# Designing a small binder for a bacterial tyrosine phosphatase

The target is a bacterial phosphotyrosine protein phosphatase I domain, from a family of enzymes that remove phosphate from tyrosines.

Target sequence: MRFLFVCTGNTCRSPIAERLARRLYPEHEWQSAGVMPLYELQPLSARVITEAGGSAEGFSGQDVHDLDLSQFDHVILIGETARNHSGPLPEGVGQHIWYIFDPYNAIGTDEERLEIYREAREEILSHLEELASELGLEKASAG

The binder is a 63-residue helical miniprotein.

Starting design: MSRRLRRLRRLLEEIAREDPPEVAVIKFYERYAGDLDAESPEAREAREVAYEFARENGLSRRQ

Predicted complex (target, then binder):
Amino acid sequence: MRFLFVCTGNTCRSPIAERLARRLYPEHEWQSAGVMPLYELQPLSARVITEAGGSAEGFSGQDVHDLDLSQFDHVILIGETARNHSGPLPEGVGQHIWYIFDPYNAIGTDEERLEIYREAREEILSHLEELASELGLEKASAG
Amino acid sequence: MSRRLRRLRRLLEEIAREDPPEVAVIKFYERYAGDLDAESPEAREAREVAYEFARENGLSRRQ
């Protein structure tokens, strides 16, 4: 199946979701986009992706409004702005809404901000596991 | 630039005094457009201001 994660900037929540979903469920296609994309992956997003075994290489943001959403089986809207500004989903596309706080807004020392990103990552992984269970997706195995 | 666009720009610049530009532009958009209909004049104007600010600060590839 083909999946799209959407958040506001496509620099934190949706890239983390995309890159960890690719690691965990590699038999499916995972992309992400933003409703007002900034295009470059935030360094702390890349850090928490790689800590969890995902790849941040080659990431480039994209605008959800430039995509033909009918090509996806499921669209996951992360946050209220993504929900309101992604446009109507085509018939037959599964819609999922995740409310995960935006770690991008975190202010503090580098270590304090990193911990906020790790918490967001863990919440993303929890939602992803629930989605995978509902849809019968199987995780990658070492053997 | 219209009077409404200048007001929105000032609001974004106020946020940017306290936050880095990449944070400020997202906060601005979510605060002043996020709950609006995306096709409304107000949301389109906020998007225009946000993209112009992002471009000026090297945050966006949209021209």

Its second helix supplies most of the predicted interface. Binder E22 and V23 lie by target Y104, and I26 sits among T8, L38 and Y104. Y29 packs on M36, T81 and H85, while E30 reaches T8 and R13. Where this helix ends, the binder's backbone hydrogen-bonds to N84 and H85. Helix 3 rests A50 and Y51 on M36, and the tail lays R61 and R62 on Y39.

Structures and binding effects alike are computed here: they are presumably sensible guesses, not laboratory results.

## Helix 3, the R13 pocket and the M36 loop

What happens if A54, on helix 3 near target L38, becomes lysine? With A54K, the candidate ranks far lower than the starting design, which remains the working design. A54 makes only slight contact with L38, so little is lost by removing it. The model finds no placement it trusts for the new version, and the contacts don't explain why.

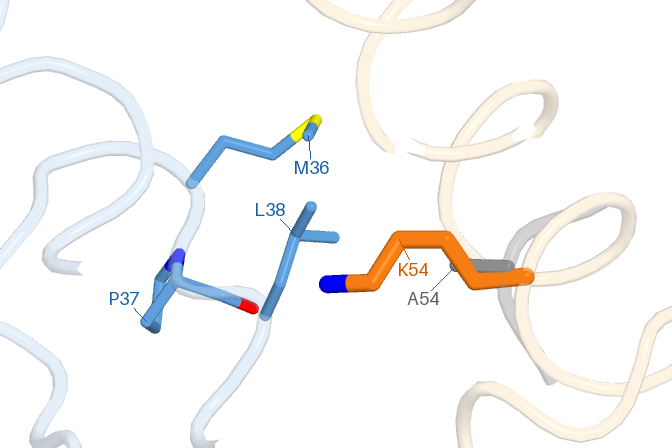
Close-up of A54K laid onto the earlier design's pose, with the old side chain in gray, the new one in orange and target residues M36, P37 and L38 in blue. Here and below, any dashes link polar atoms that lie close in one sampled model; only those that persist from model to model count as bonds in the text.

Can the binder take D19M/E30A/A43L, three changes spread over its length? It becomes a far poorer predicted binder, and the working design is unchanged. E30 has the most to lose: it hydrogen-bonds to T8 and forms a salt bridge with R13, and alanine's side chain can do neither. D19 has no lasting contact and A43 only grazes H85. Still, the three changes came together, so the blame can't be assigned.

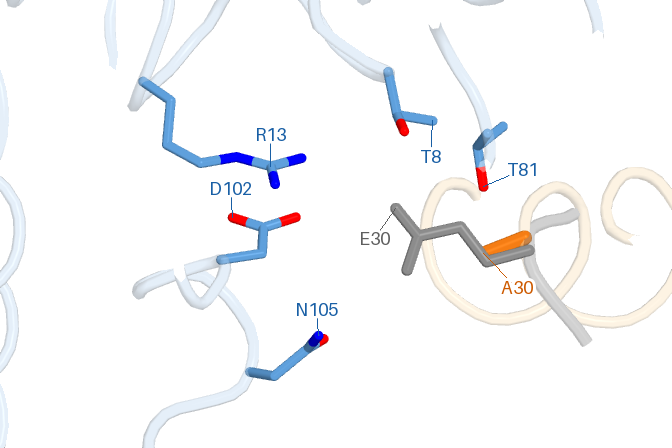
Close-up of E30A with target residues T8, R13, T81, D102 and N105.

How about A38V/Y51F/R62K, which keeps each side chain fairly similar in character? The candidate ranks level with the working design and is not carried forward. V38 still packs on H85, and F51 stays on M36 while adding P37. K62 lets go of Y39, but the unchanged R47 gains a salt bridge with D63. Perhaps these small gains and losses cancel out.

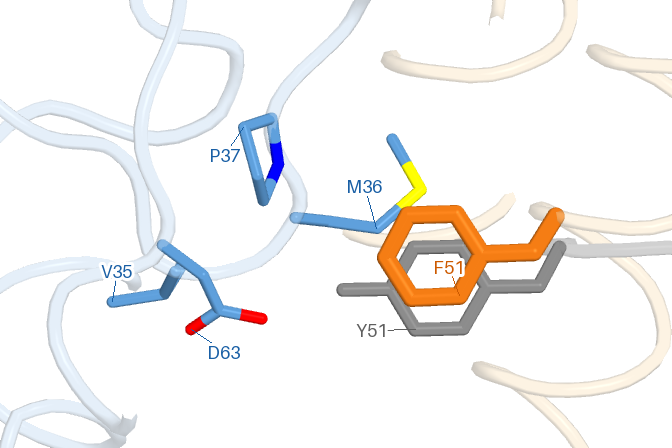
Close-up of Y51F with target residues V35, M36, P37 and D63.

## The Y104 edge and the binder's tail

Would histidine serve better than glutamate at the start of helix 2, as E22H? It ranks lower, so E22 stays. E22 packs on Y104 and hydrogen-bonds to it through its backbone, a bond that changing the side chain need not remove. The candidate's own pose is too uncertain to show what replaces these contacts, so the cause remains open.

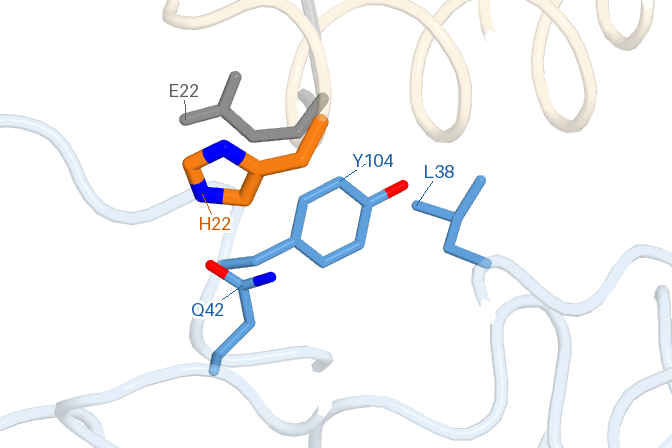
Close-up of E22H with target residues L38, Q42 and Y104.

What do D35P/S60A/R61K do together, one in the loop after helix 2 and two in the tail? This candidate is a better predicted binder and becomes the working design. D35 had its negative charge close to the target's E80; P35 is uncharged and only brushes E80 and N84. Easing that repulsion may help. K61 keeps the packing on Y39, A60 touches it lightly, and Y51 gains a hydrogen bond to the backbone of V35. Nothing here separates the three contributions.

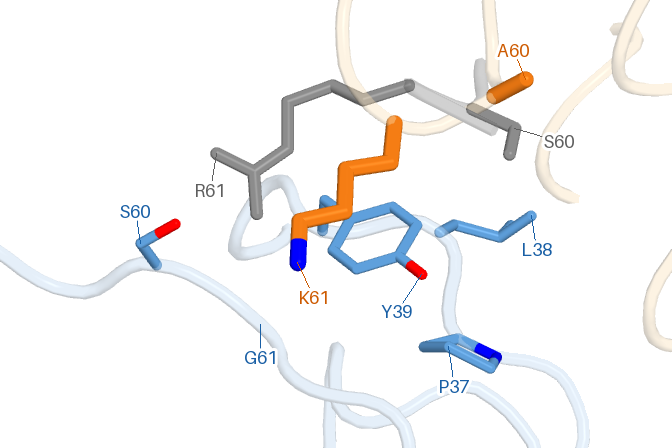
Close-up of R61K and S60A with target residues P37, L38 and Y39.

## Helix 2, from R13 to H85

Can the lower half of helix 2 and the loop after it accept E30D/A33N/L36K? The prediction turns far worse, and the working design stands. A33 and L36 both hydrogen-bond to H85 through their backbones, while E30 holds T8 and R13 with its side chain. Aspartate keeps the negative charge but is shorter, so it may not reach R13 as well. With three changes at once, that is only one possible reason.

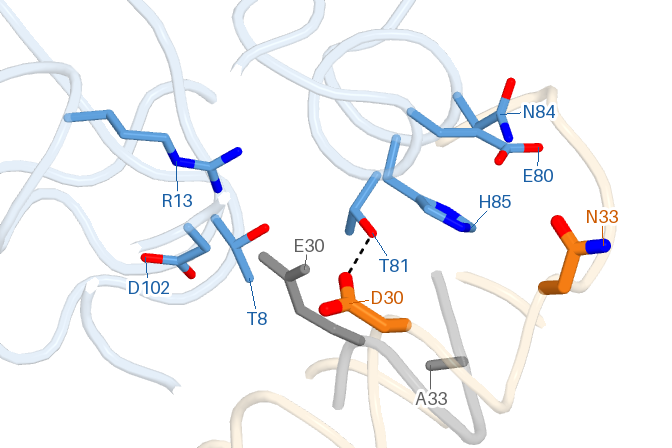
Close-up of E30D and A33N with target residues T8, R13, E80, T81, N84, H85 and D102.

Does Y29K/E30T/D37E fare any differently? It ranks far lower, and none of it is adopted. Y29 packs on V35, M36, T81 and H85, and also hydrogen-bonds to H85. Lysine has no aromatic ring to lay there, and threonine has no charge to offer R13. Either loss could matter; D37 had only a faint contact with H85.

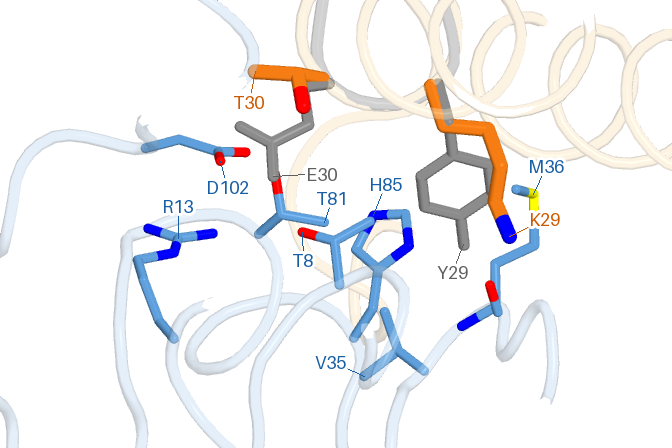
Close-up of Y29K and E30T laid onto the earlier design's pose, with target residues T8, R13, V35, M36, T81, H85 and D102.

What if E30A is made alone? The single change is enough to make a far poorer predicted binder, so E30 stays. The glutamate does sit near D102, a like charge, yet removing it brings no predicted benefit. The likely reason is that its negative charge answers the positive charge of R13, and alanine leaves that charge unpaired.

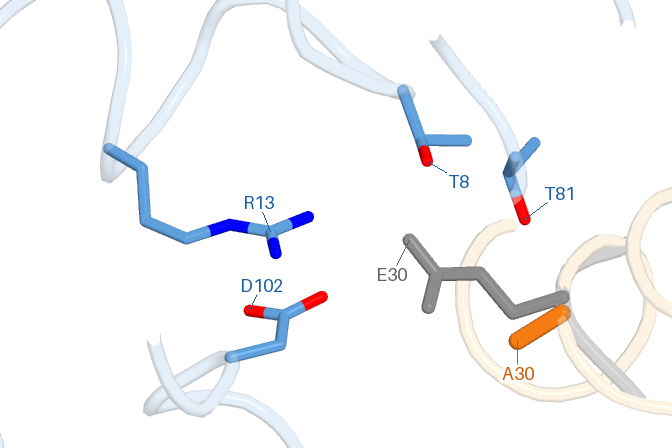
Close-up of E30A laid onto the earlier design's pose, with target residues T8, R13, T81 and D102.

## Helix 3 over M36, and Y104 again

Does A54K behave differently now that P35, A60 and K61 are in place? It does: the candidate ranks higher and becomes the working design. A54 had no lasting contact, whereas K54 packs on M36 and its side chain hydrogen-bonds to the backbone of P37. That suits lysine, which has both a long greasy stretch and a polar end. Nearby, I26 gains M36, L59 gains L38, and R47 takes up a hydrogen bond to the backbone of V35 as Y51 gives one up. Why the earlier background refused the same change is not clear from the contacts.

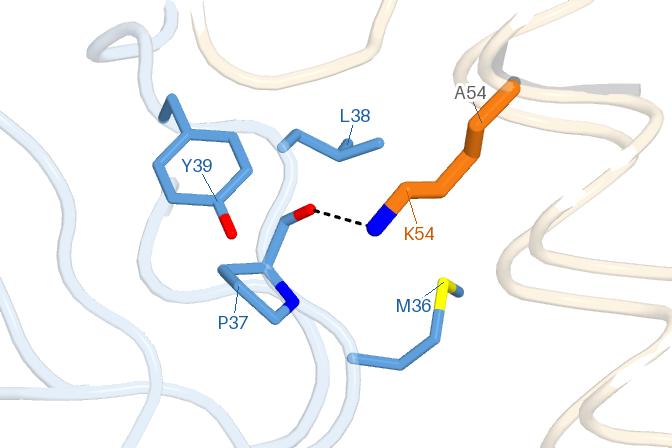
Close-up of A54K with target residues M36, P37, L38 and Y39.

And E22H, in this new setting? It is now a far poorer predicted binder, and E22 is retained. The whole binder settles in a different pose, where H22 packs on T8, M36, L38 and Y104. E22 had packed on Y104 alone, so this residue gains neighbors while the candidate loses rank. Local contacts don't account for the result.

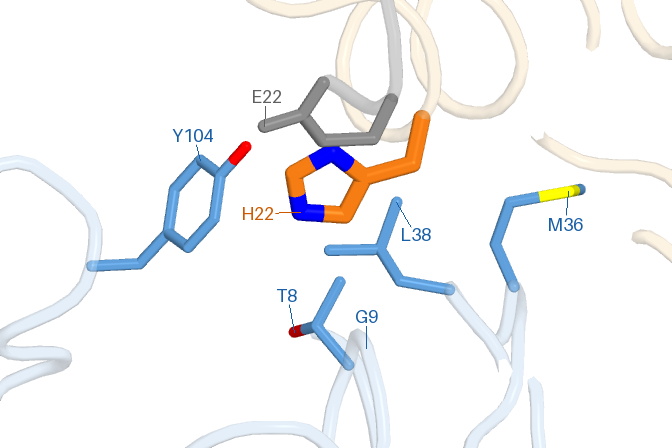
Close-up of E22H with the old binder laid onto the new pose, and target residues T8, G9, M36, L38 and Y104.

## The loop by H85 and the upper half of helix 2

Can the loop after helix 2 take a second proline, D37P? Yes, the candidate is a better predicted binder, and P37 joins the working design. D37 had no lasting contact, and P37 merely grazes H85. Elsewhere E22 moves its packing from Y104 to L38, V25 leaves M36 and L59 leaves L38. The contacts don't explain the gain; proline's rigidity may help hold the loop in shape.

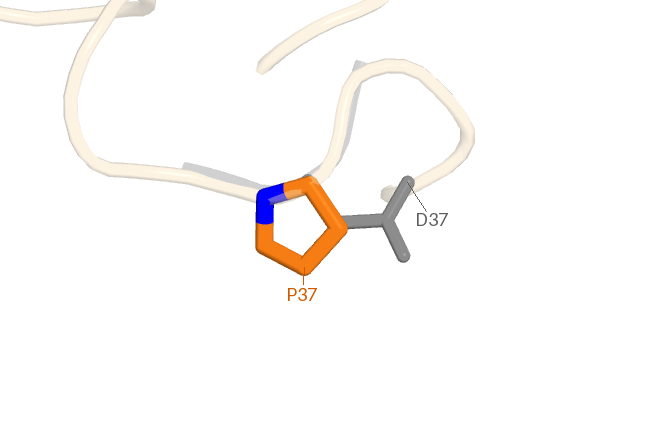
Close-up of D37P, with no target residue close enough to be drawn.

With that loop changed, how does E22H rank? About level, so the working design keeps E22. H22 still packs on L38, and it adds packing on Y104 plus a backbone hydrogen bond to it. These extra contacts bring no clear predicted gain.

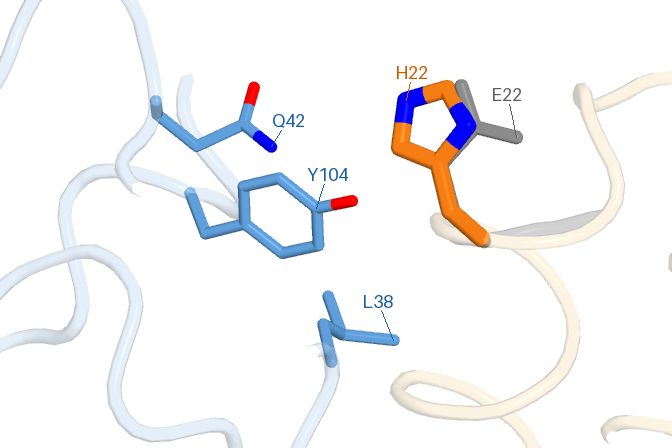
Close-up of E22H with target residues L38, Q42 and Y104.

Is the full size of V25 needed, or will V25A do? The smaller side chain ranks lower, and V25 stays. Its direct contact is slight either way, with L38 before and M36 after. A50 loses its packing on M36, though Y51 gains a hydrogen bond to the backbone of V35. Alanine offers less greasy surface, which may be part of the cost.

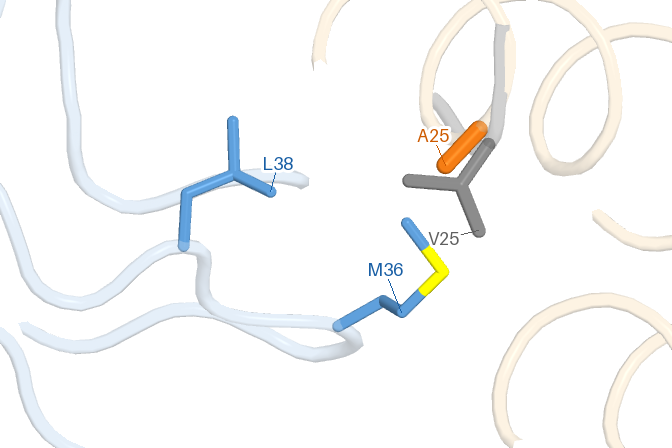
Close-up of V25A with target residues M36 and L38.

## D63, Y39 and the greasy center

Could R47 on helix 3 be replaced by histidine, R47H? The candidate ranks about the same, and R47 is kept. Arginine forms a salt bridge with D63 and hydrogen bonds to H65 and the backbone of V35. Histidine gives these up and packs on M36 instead, while Y29 gains V35 and E30 gains a hydrogen bond to T81. The new contacts may make up for the lost ones.

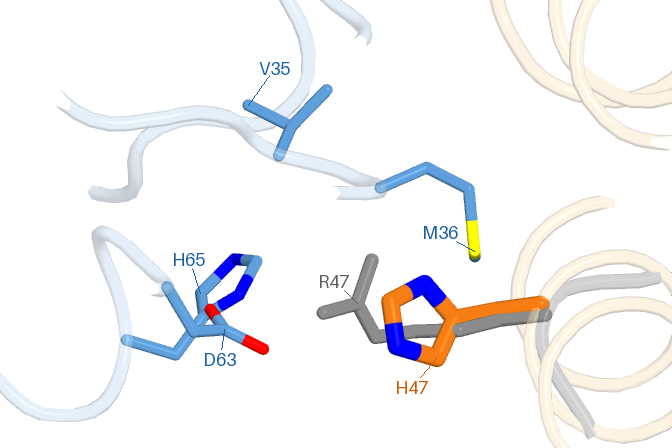
Close-up of R47H with target residues V35, M36, D63 and H65.

Does a slightly larger, polar residue help in the tail, as A60T? It makes no real difference to the ranking, and A60 remains. Both side chains only skim Y39, which fits so small an effect.

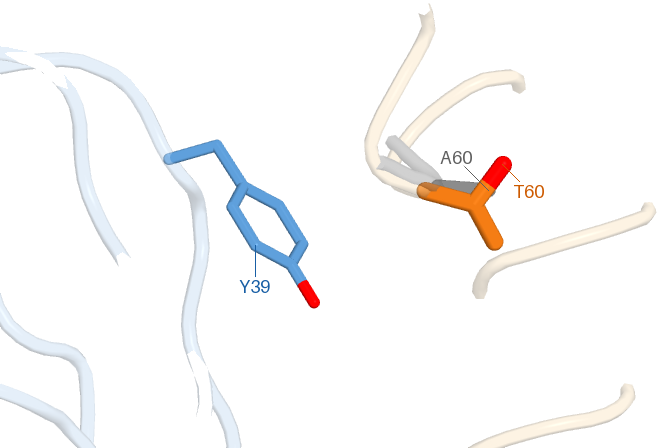
Close-up of A60T with target residue Y39.

What becomes of the center under I26N/R47A/A50W? The candidate ranks far lower and is set aside. I26 packs on T8, M36, L38 and Y104, and polar asparagine is a poor match for so greasy a spot. A50 fits against M36, where tryptophan is much bulkier, and A47 cannot form arginine's salt bridge. The trial doesn't show which change does the most harm.

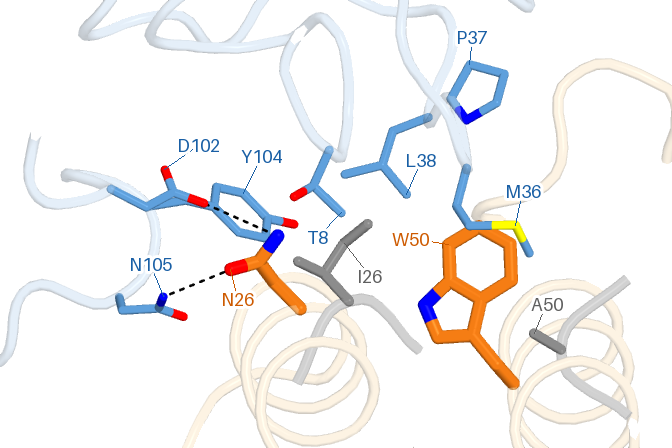
Close-up of I26N and A50W with target residues T8, M36, P37, L38, D102, Y104 and N105.

## The assembled binder

The best design carries D35P/S60A/R61K, A54K and D37P. It ranks far higher than the starting design, with a confidently predicted interface.

Final design: MSRRLRRLRRLLEEIAREDPPEVAVIKFYERYAGPLPAESPEAREAREVAYEFKRENGLAKRQ

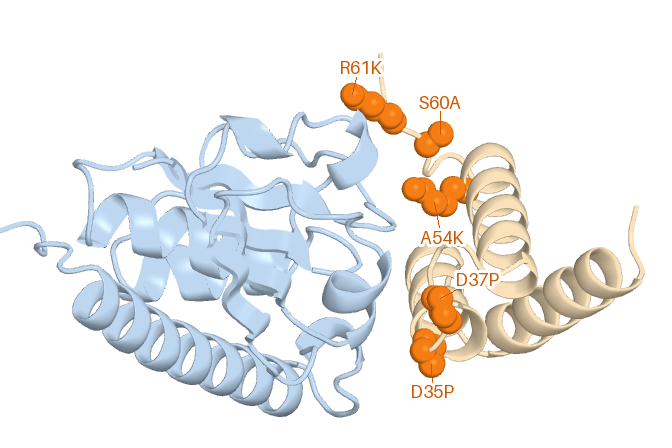
The whole final complex, with the target in pale blue, the binder in pale orange and the side chains that differ from the start as orange spheres.

## What this target wants from a binder

The predictions favor a negative side chain facing R13 and T8. E30 is the clearest case, since alanine alone is enough to spoil the result. Shorter aspartate and uncharged threonine also appear only in failed candidates, though alongside other changes.

Next to it, the surface formed by M36, L38 and Y104 favors greasy side chains such as I26, with V25 preferred over alanine. Y29 suits the neighboring M36, T81 and H85, but its replacement was never tested alone. Polar or bulky swaps in this center look risky, again on combined evidence.

On helix 3, a lysine at 54 can cover M36 and reach the backbone of P37, but its benefit depends on the rest of the design. At 47, arginine pairs with D63, yet histidine is predicted to do as well.

Near E80 and H85, the loop favors proline at 37 and probably gains from losing the negative charge at 35. By Y39, lysine at 61 is compatible with a good design, and position 60 matters little between alanine and threonine. At 22, glutamate is the safer choice: histidine ranges from neutral to far worse as its surroundings change.